Minibinder variants against Pedobacter AcrB

The target was the multidrug efflux pump subunit AcrB from Pedobacter, in a sequence that may cover only one domain. The site lay mainly on its strands, and the binder was a helical minibinder of 79 residues.

Target sequence: MSISTMGLKKVTFIAVATIVFGFVGCKQSPKERAVMQVYVSYKEADSATVMKVLDPLQKEISKISNIHKISTSSQKGAGNIIVEFNMDKNIDSAAIEVQNRLTIANTGLPKEAKIYCFRVNNEHKKNKYNQ

Starting binder: SRIDMLEVMIGLFKINMGQLRQQLANPDLSPRERRRKQRKYDMNKRYLAKAQAALANGGEGDEDELRELLSFAFNLSPQ

Co-folded model of the target and the binder:
């Protein structure tokens, strides 16, 4: 809940507010992929240095089964990885698997790199922000 | 925490804007795709300003506005 309570100085995994519990109408759910996003904050790092953090994260994430697509983007001070899963992947399972892989990869990463993981609502055709 | 979340949202909006700026520099985009990407860029810019204002105010702000920021940040499709 509160970051101040977690006190851990290692690169910390916080499930940044699970935003979407949106699959109540499960009859249409098969069209929506589970999507996870990993965000990296690495202040003072150039894009190449951020990529050096993203690479091992992506490598570990790629070991998860049922991945449809992985997309990685890097810029000065920050980067992200978007993990789209196959249609039948359970989002709760995907979140746990991604978090586990990030924990493994994080053991070799700079402590200045902060890693966040959260689920994404991928209701592409119904999302008002896609217009 | 709220501060951390605002910092993440700001970073995501900036990443989106950088990617869209690069895509919009392509002269071969159809007019329809150019308008669509420009709209997404402008939306990210507006929400970036809102998130930066909330961060400057110690993470405090109108709860409806903060909820809107969250909805946009975590429902935005890459394309």

The site comprised target residues Q37, Y39, S73, S74, Q75, A78, G79, N80, I82, Y116, F118 and R119 in strands, with V120 and N121 in a loop. No affinity was measured, and every structure and outcome here is a computed prediction. Each step mutated the best design so far, called the template, and was compared with it.

Step 1 made D4→L/M5→G/G11→N in helix 1. Binder D4 had grazed target Y116, G11 had grazed target Y39 and Q75, and M5 had no lasting contact. Swapping these in was predicted to leave a much weaker binder, and the starting design remained the template. The variant could not be placed reliably. Crowding at position 11 or a helix loosened by glycine at position 5 may have contributed.

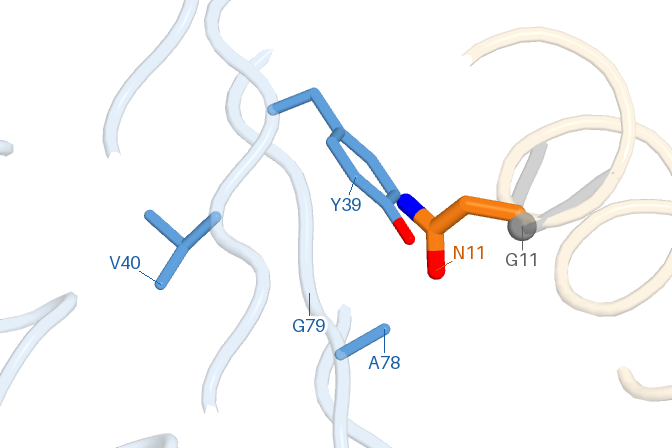
G11→N laid onto the earlier pose near target Y39, A78 and G79, with the old residue gray, the new one orange and the target blue. Each close-up shows one of several predicted models, with close polar atoms joined by dashes; the description keeps to bonds found in a majority of the models.

Step 2 made I15→F in helix 1, where isoleucine had rested against target Y39, Q75, A78, G79 and N80. The prediction flagged an affinity gain, and the variant became the template. Phenylalanine met the same residues, and its broad ring probably covered them more fully. The binder shifted, adding hydrogen bonds from its G11 backbone to target Y39 and from its Q19 to target Q75, while helix 2 lost contacts with target Y129 and Q131.

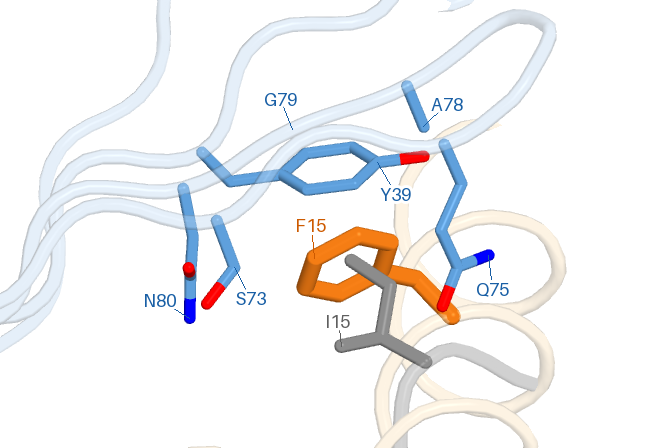
I15→F among target Y39, S73, Q75, A78, G79 and N80.

Step 3 made F15→Q/L70→Q/N75→Q. Binder F15 had covered the patch around target Y39 and G79, while L70 and N75 in helix 3 had only brushed target I14 and N121, respectively. Applied to the template, the set was predicted to be highly detrimental to binding and was dropped. No dependable pose emerged. Trading the ring for a polar amide was a plausible cause, although that mutation was not tested alone.

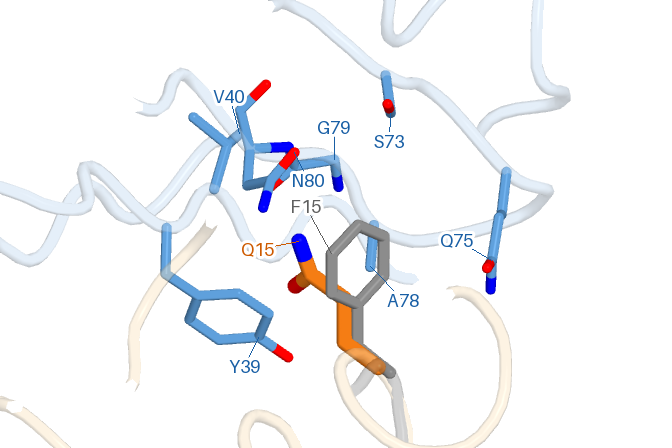
F15→Q laid onto the earlier pose beside target Y39, Q75 and N80.

Step 4 made F15→M/R36→V/F74→A. Binder F15 sat on the same patch, and R36 in helix 2 had skimmed target N122. F74 in helix 3 had leaned on target F118 and R119, with a backbone hydrogen bond to N121. The variant was modelled as binding worse and was set aside. M15 kept the ring's partners, but A74 made only faint contacts, V36 made no steady ones, and binder Q19 lost its hydrogen bonds to target S73 and Q75. Thinner packing in helix 3 or the shift in pose could have been responsible.

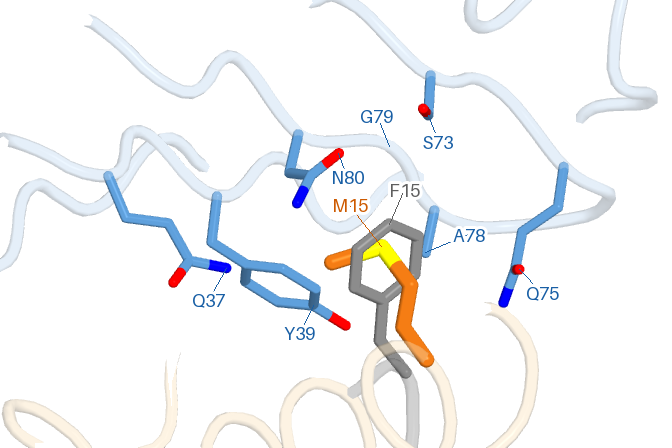
F15→M with target Y39, Q75, A78, G79 and N80.

Step 5 made V8→Q in helix 1, where valine had packed against target Y116. This swap was expected to leave a far weaker binder, so valine stayed. The bound position became uncertain, leaving no new contacts to interpret. A long polar side chain may be costly to bury where a compact nonpolar one had met the tyrosine ring.

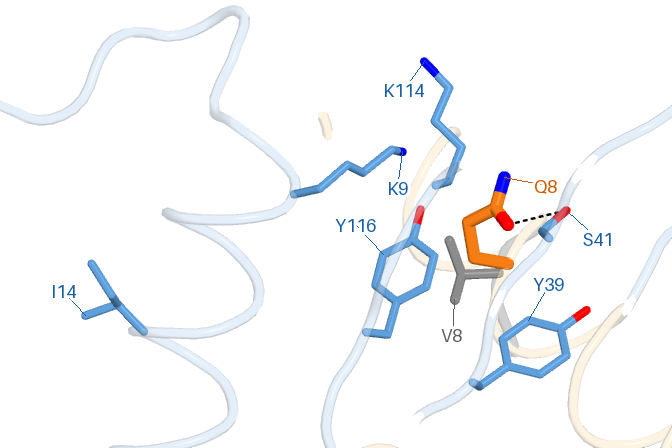
V8→Q near target Y39, S41, K114 and Y116.

Step 6 made D4→E/L12→M/F72→Q. Binder L12 in helix 1 had lain against target Y39 and F118, while neither D4 nor helix 3's F72 touched the target consistently. The set was flagged for a predicted gain in affinity, and all three mutations entered the template. E4 hydrogen-bonded to target Y116, M12 kept both aromatic partners, and Q72 grazed target N130. The pose shifted, costing hydrogen bonds to target S73 and N121. Glutamate's longer reach or methionine's flexibility may have helped, but the credit could not be divided.

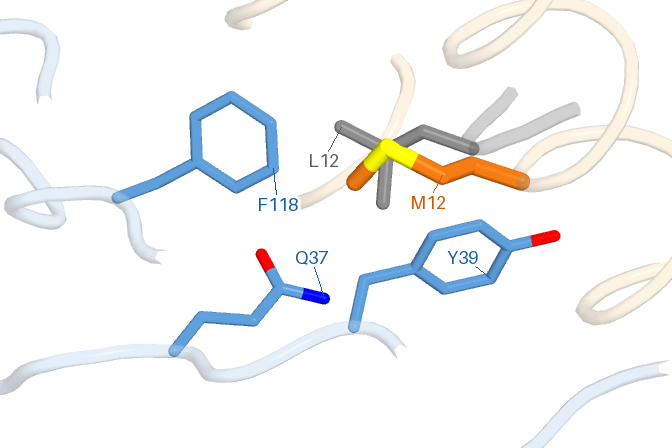
L12→M beside target Q37, Y39 and F118.

Step 7 made M5→Y in helix 1. In this template, the methionine had packed against target I14 and F118. The mutation was predicted to be detrimental to binding and was not kept. Tyrosine contacted target I3 and I14 in a shifted pose and no longer packed against F118. Its rigid ring perhaps could not follow the path of the flexible methionine.

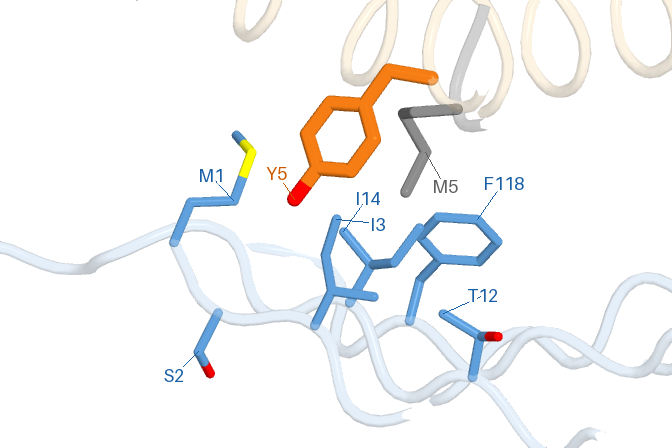
M5→Y with target I3, I14 and F118.

Step 8 made Q19→H in helix 1, where glutamine had hydrogen-bonded to target Q75 through both side chain and backbone. By computation, this made the design bind much worse, and the template stood. Histidine only brushed target S73 and Q75 as the binder moved. The stiff ring may have fitted poorly, giving up the hydrogen bonds without supplying packing in return.

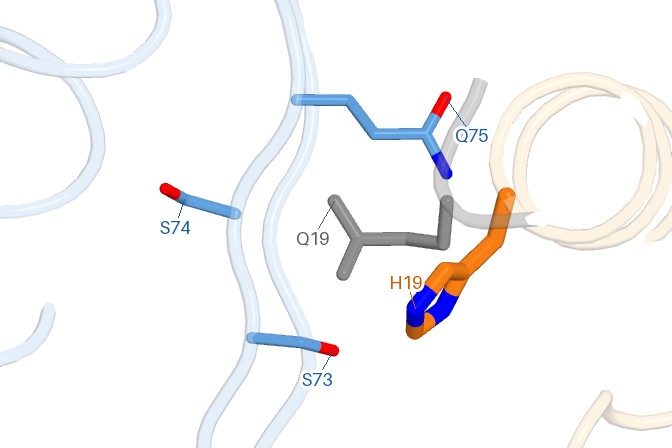
Q19→H next to target S73, S74 and Q75.

Step 9 made E4→G/K14→L/L70→V. Binder E4 had hydrogen-bonded to target Y116, K14 in helix 1 had skimmed target Q75, and L70 had rested on target I14 and F118. Swapping in the three left a much weaker binder in the prediction, and none was retained. G4 and V70 had no lasting target contact, and L14 remained marginal. The two shortened residues probably removed support from both helices, though their effects were not separated.

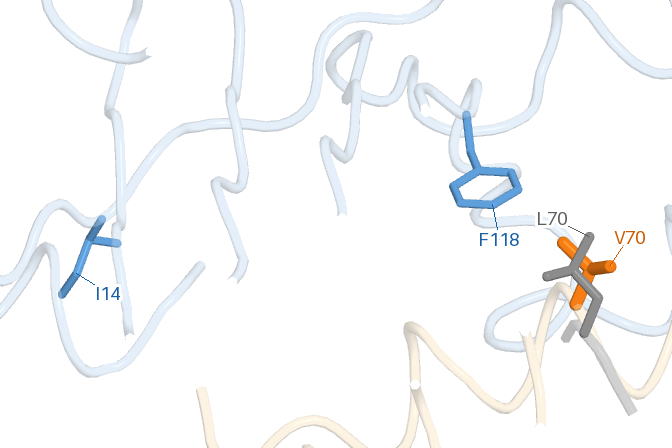
L70→V with target I14 and F118.

Step 10 made F15→T, where the ring had spanned target S73, S74, Q75, A78, G79 and N80. The prediction flagged a large affinity loss, and phenylalanine stayed. No trustworthy arrangement of the complex was found. Threonine was probably too small and polar to cover this stretch, and its branched side chain is also less suited to a helix.

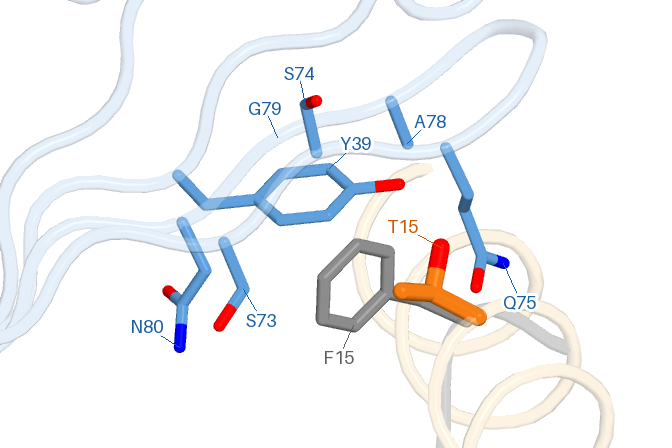
F15→T laid onto the earlier pose near target S73, Q75, G79 and N80.

Step 11 made V8→W/F15→H/Q19→N along helix 1. Binder V8 had nestled among target Y39, Y116 and F118, F15 had covered the strands around target G79, and Q19 had hydrogen-bonded to target Q75. Together the mutations were predicted to be strongly detrimental to binding and were discarded. The variant had no well-defined pose. Tryptophan's bulk, histidine's polarity and asparagine's shorter reach were all possible causes.

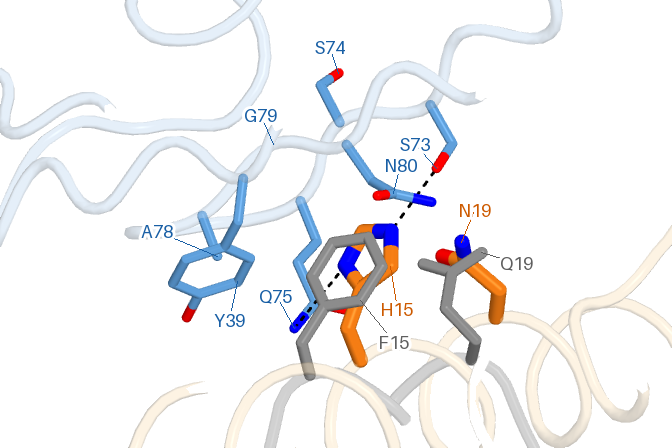
F15→H/Q19→N with target Y39, S73, Q75 and N80.

Step 12 made F74→V in helix 3, where the ring had by then settled against target I82 and V120. The variant was modelled as binding much better and became the template. Valine packed against target F118 and V120, and its backbone hydrogen-bonded to target Q37. Binder N75 also gained a hydrogen bond to the backbone of target N121. A compact nonpolar side chain seemed to let helix 3 sit more snugly while still providing the packing that alanine had lacked in step 4.

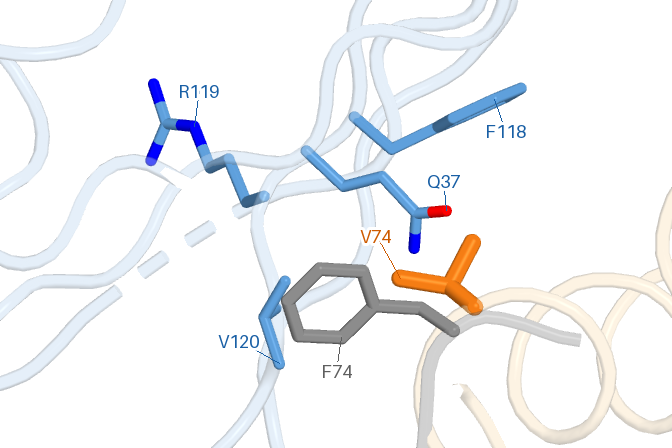
F74→V near target Q37, F118 and V120, with the old binder laid onto the new pose.

Step 13 made G11→I in helix 1, where the glycine backbone had hydrogen-bonded to target Y39. The swap was expected to give a far weaker binder, and glycine was kept. Isoleucine reached target S41, and binder N16 gained a hydrogen bond to target Y39. However, binder V8 lost its packing against that tyrosine, Q19 its packing against target Q75, and N75 its bond to target N121. The added bulk probably pushed helix 1 out of a close fit.

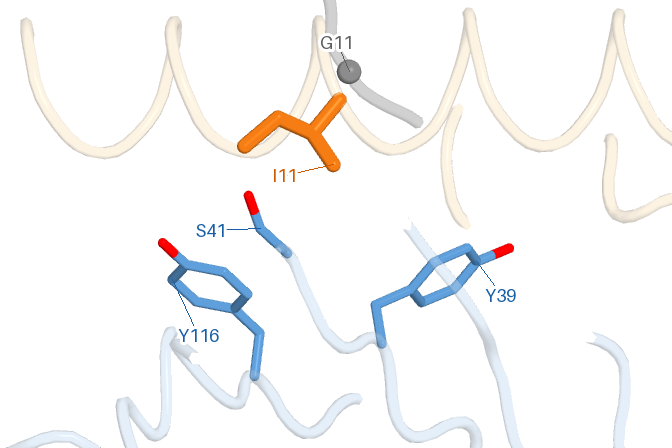
G11→I beside target Y39, S41 and Y116.

Step 14 made L70→M in helix 3, where leucine had leaned on target F118. The prediction flagged essentially no change in affinity, so the template kept leucine. Methionine retained target F118 and added I14 in a shifted pose. Either nonpolar side chain appeared long enough for this position, and the extra contact brought no evident benefit.

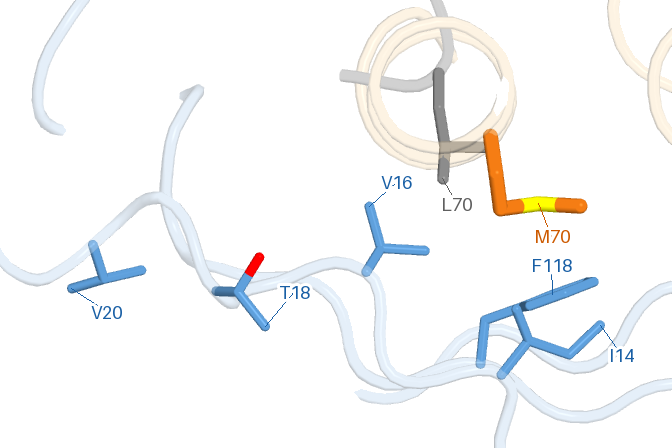
L70→M with target I14, V16 and F118.

Step 15 made F15→N/L70→V/V74→L. Binder F15 had covered target Y39 and the patch around G79, and L70 had met target F118. V74 had packed against target F118 and V120, with its backbone bonded to Q37. The combination was predicted to be very detrimental to binding and was dropped. N15 hydrogen-bonded to target Q75 but packed only against Y39 and A78. V70 scarcely reached target F118, and L74 kept its packing but lost the backbone bond. The new polar contacts apparently could not offset these combined losses.

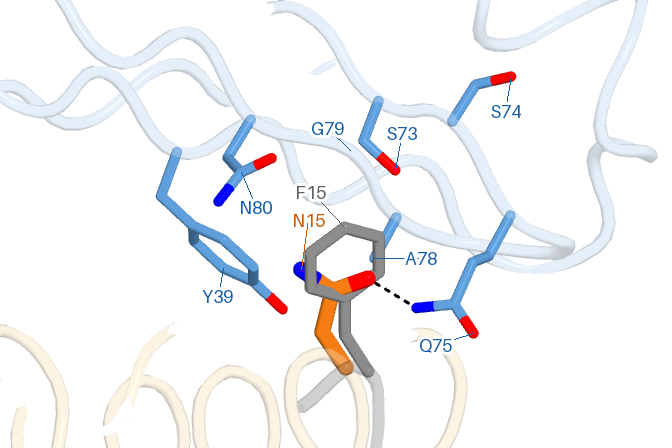
F15→N among target Y39, Q75, A78 and N80.

Step 16 made Q19→L/V74→W/N75→Y. Binder Q19 had hydrogen-bonded to target S73 and Q75, V74 had engaged target Q37, F118 and V120, and N75 had bonded to target N121. In the model these mutations made binding much worse, and the template was unchanged. L19 packed against target S73 and Q75, W74 kept only target V120, and Y75 lay against target K125. Two large rings may have unseated helix 3, though no single mutation could be blamed.

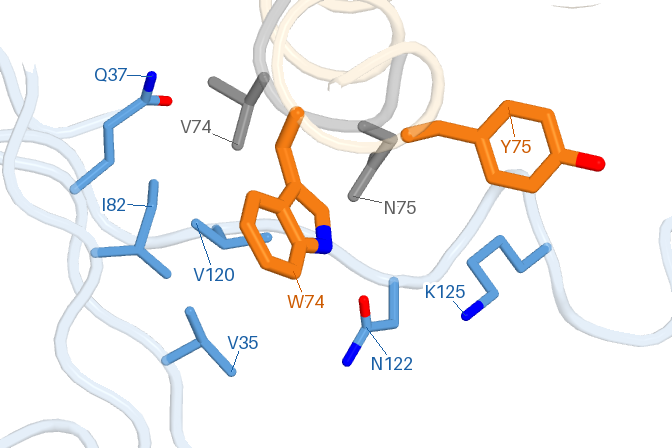
V74→W/N75→Y near target Q37, V120 and K125, with the old binder laid onto the new pose.

Step 17 made N75→F in helix 3, where asparagine had packed against target N121 and hydrogen-bonded to its backbone. Swapping in phenylalanine was predicted to leave a weaker binder, so asparagine stayed. The binder adopted a different pose, with F75 against target Q99, L102, I115 and C117 and a backbone hydrogen bond to C117. The ring could not replace the amide's hydrogen bond and may have favored a more nonpolar surface elsewhere.

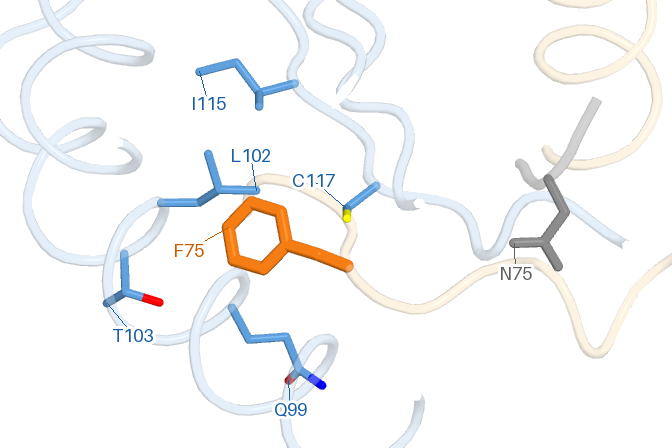
N75→F with target Q99, L102, I115 and C117, the old binder laid onto the new pose.

Step 18 made V8→I/G18→N/S77→A. Binder V8 had packed against target Y39 and Y116, G18 in helix 1 had grazed target Q75, and loop residue S77 had brushed target Q37 and I82. The computed affinity came out about the same, and the set was not adopted. I8 kept only target Y116, and A77 stayed peripheral. N18 gained packing and a hydrogen bond with target Q75, while binder Q19 lost its packing and backbone bond there. Gains and losses may have cancelled.

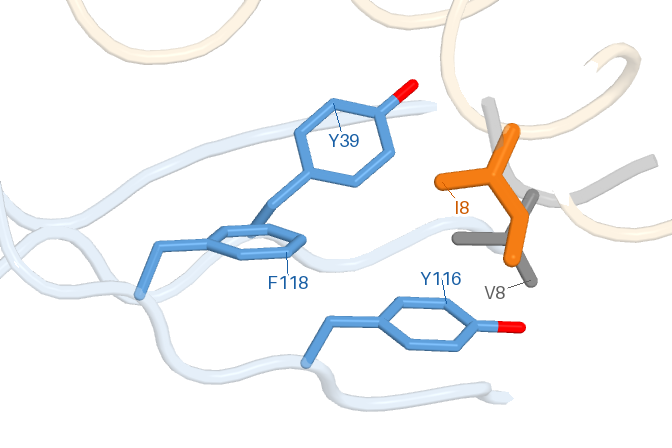
V8→I beside target Y39, Y116 and F118.

Step 19 made Q19→I, where glutamine had hydrogen-bonded to target S73 and Q75 and also packed against Q75. The mutation was predicted to be neutral for binding, and glutamine remained. Isoleucine packed against both target residues without the hydrogen bonds. Close packing could apparently substitute for them, consistent with the poor showing of histidine, which provided neither.

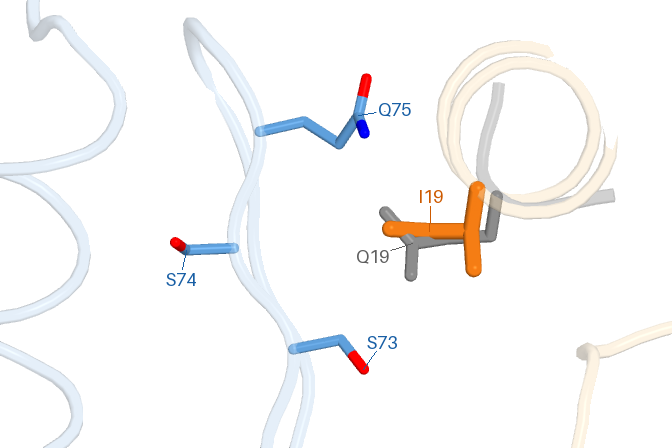
Q19→I next to target S73, S74 and Q75.

The best design overall was the template from step 12, carrying D4→E/L12→M/I15→F/F72→Q/F74→V. It was predicted to bind far better than the start, and its interface was modelled with confidence.

Final binder: SRIEMLEVMIGMFKFNMGQLRQQLANPDLSPRERRRKQRKYDMNKRYLAKAQAALANGGEGDEDELRELLSQAVNLSPQ

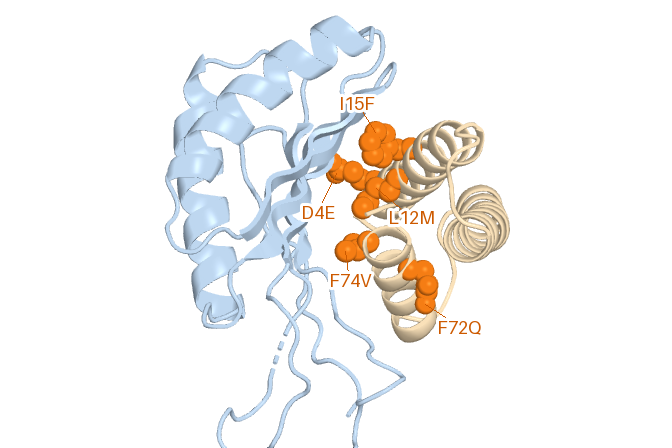
The whole final complex, with the target pale blue, the binder pale orange and side chains that differ from the start as orange spheres.

The predictions favored a binder whose helices 1 and 3 presented well-fitted nonpolar side chains around target Y39, Y116 and F118. On helix 1, position 15 did best with phenylalanine spread over target Y39, S73, Q75, A78, G79 and N80. Position 8 suited valine, with isoleucine tolerated in combination, and glycine at 11 let the backbone approach target Y39. Methionine at 12 bridged target Y39 and F118, though its advantage over leucine was never isolated. Position 19 needed close contact with target S73 and Q75, from either glutamine or isoleucine.

On helix 3, the predictions favored leucine or methionine at 70 to reach target F118, valine at 74 against target F118 and V120, and asparagine at 75 to bond with the backbone of target N121. Single mutations argued for avoiding a small polar residue at binder position 15, glutamine at 8, bulk at 11, histidine at 19, and aromatic rings at 5, 74 and 75.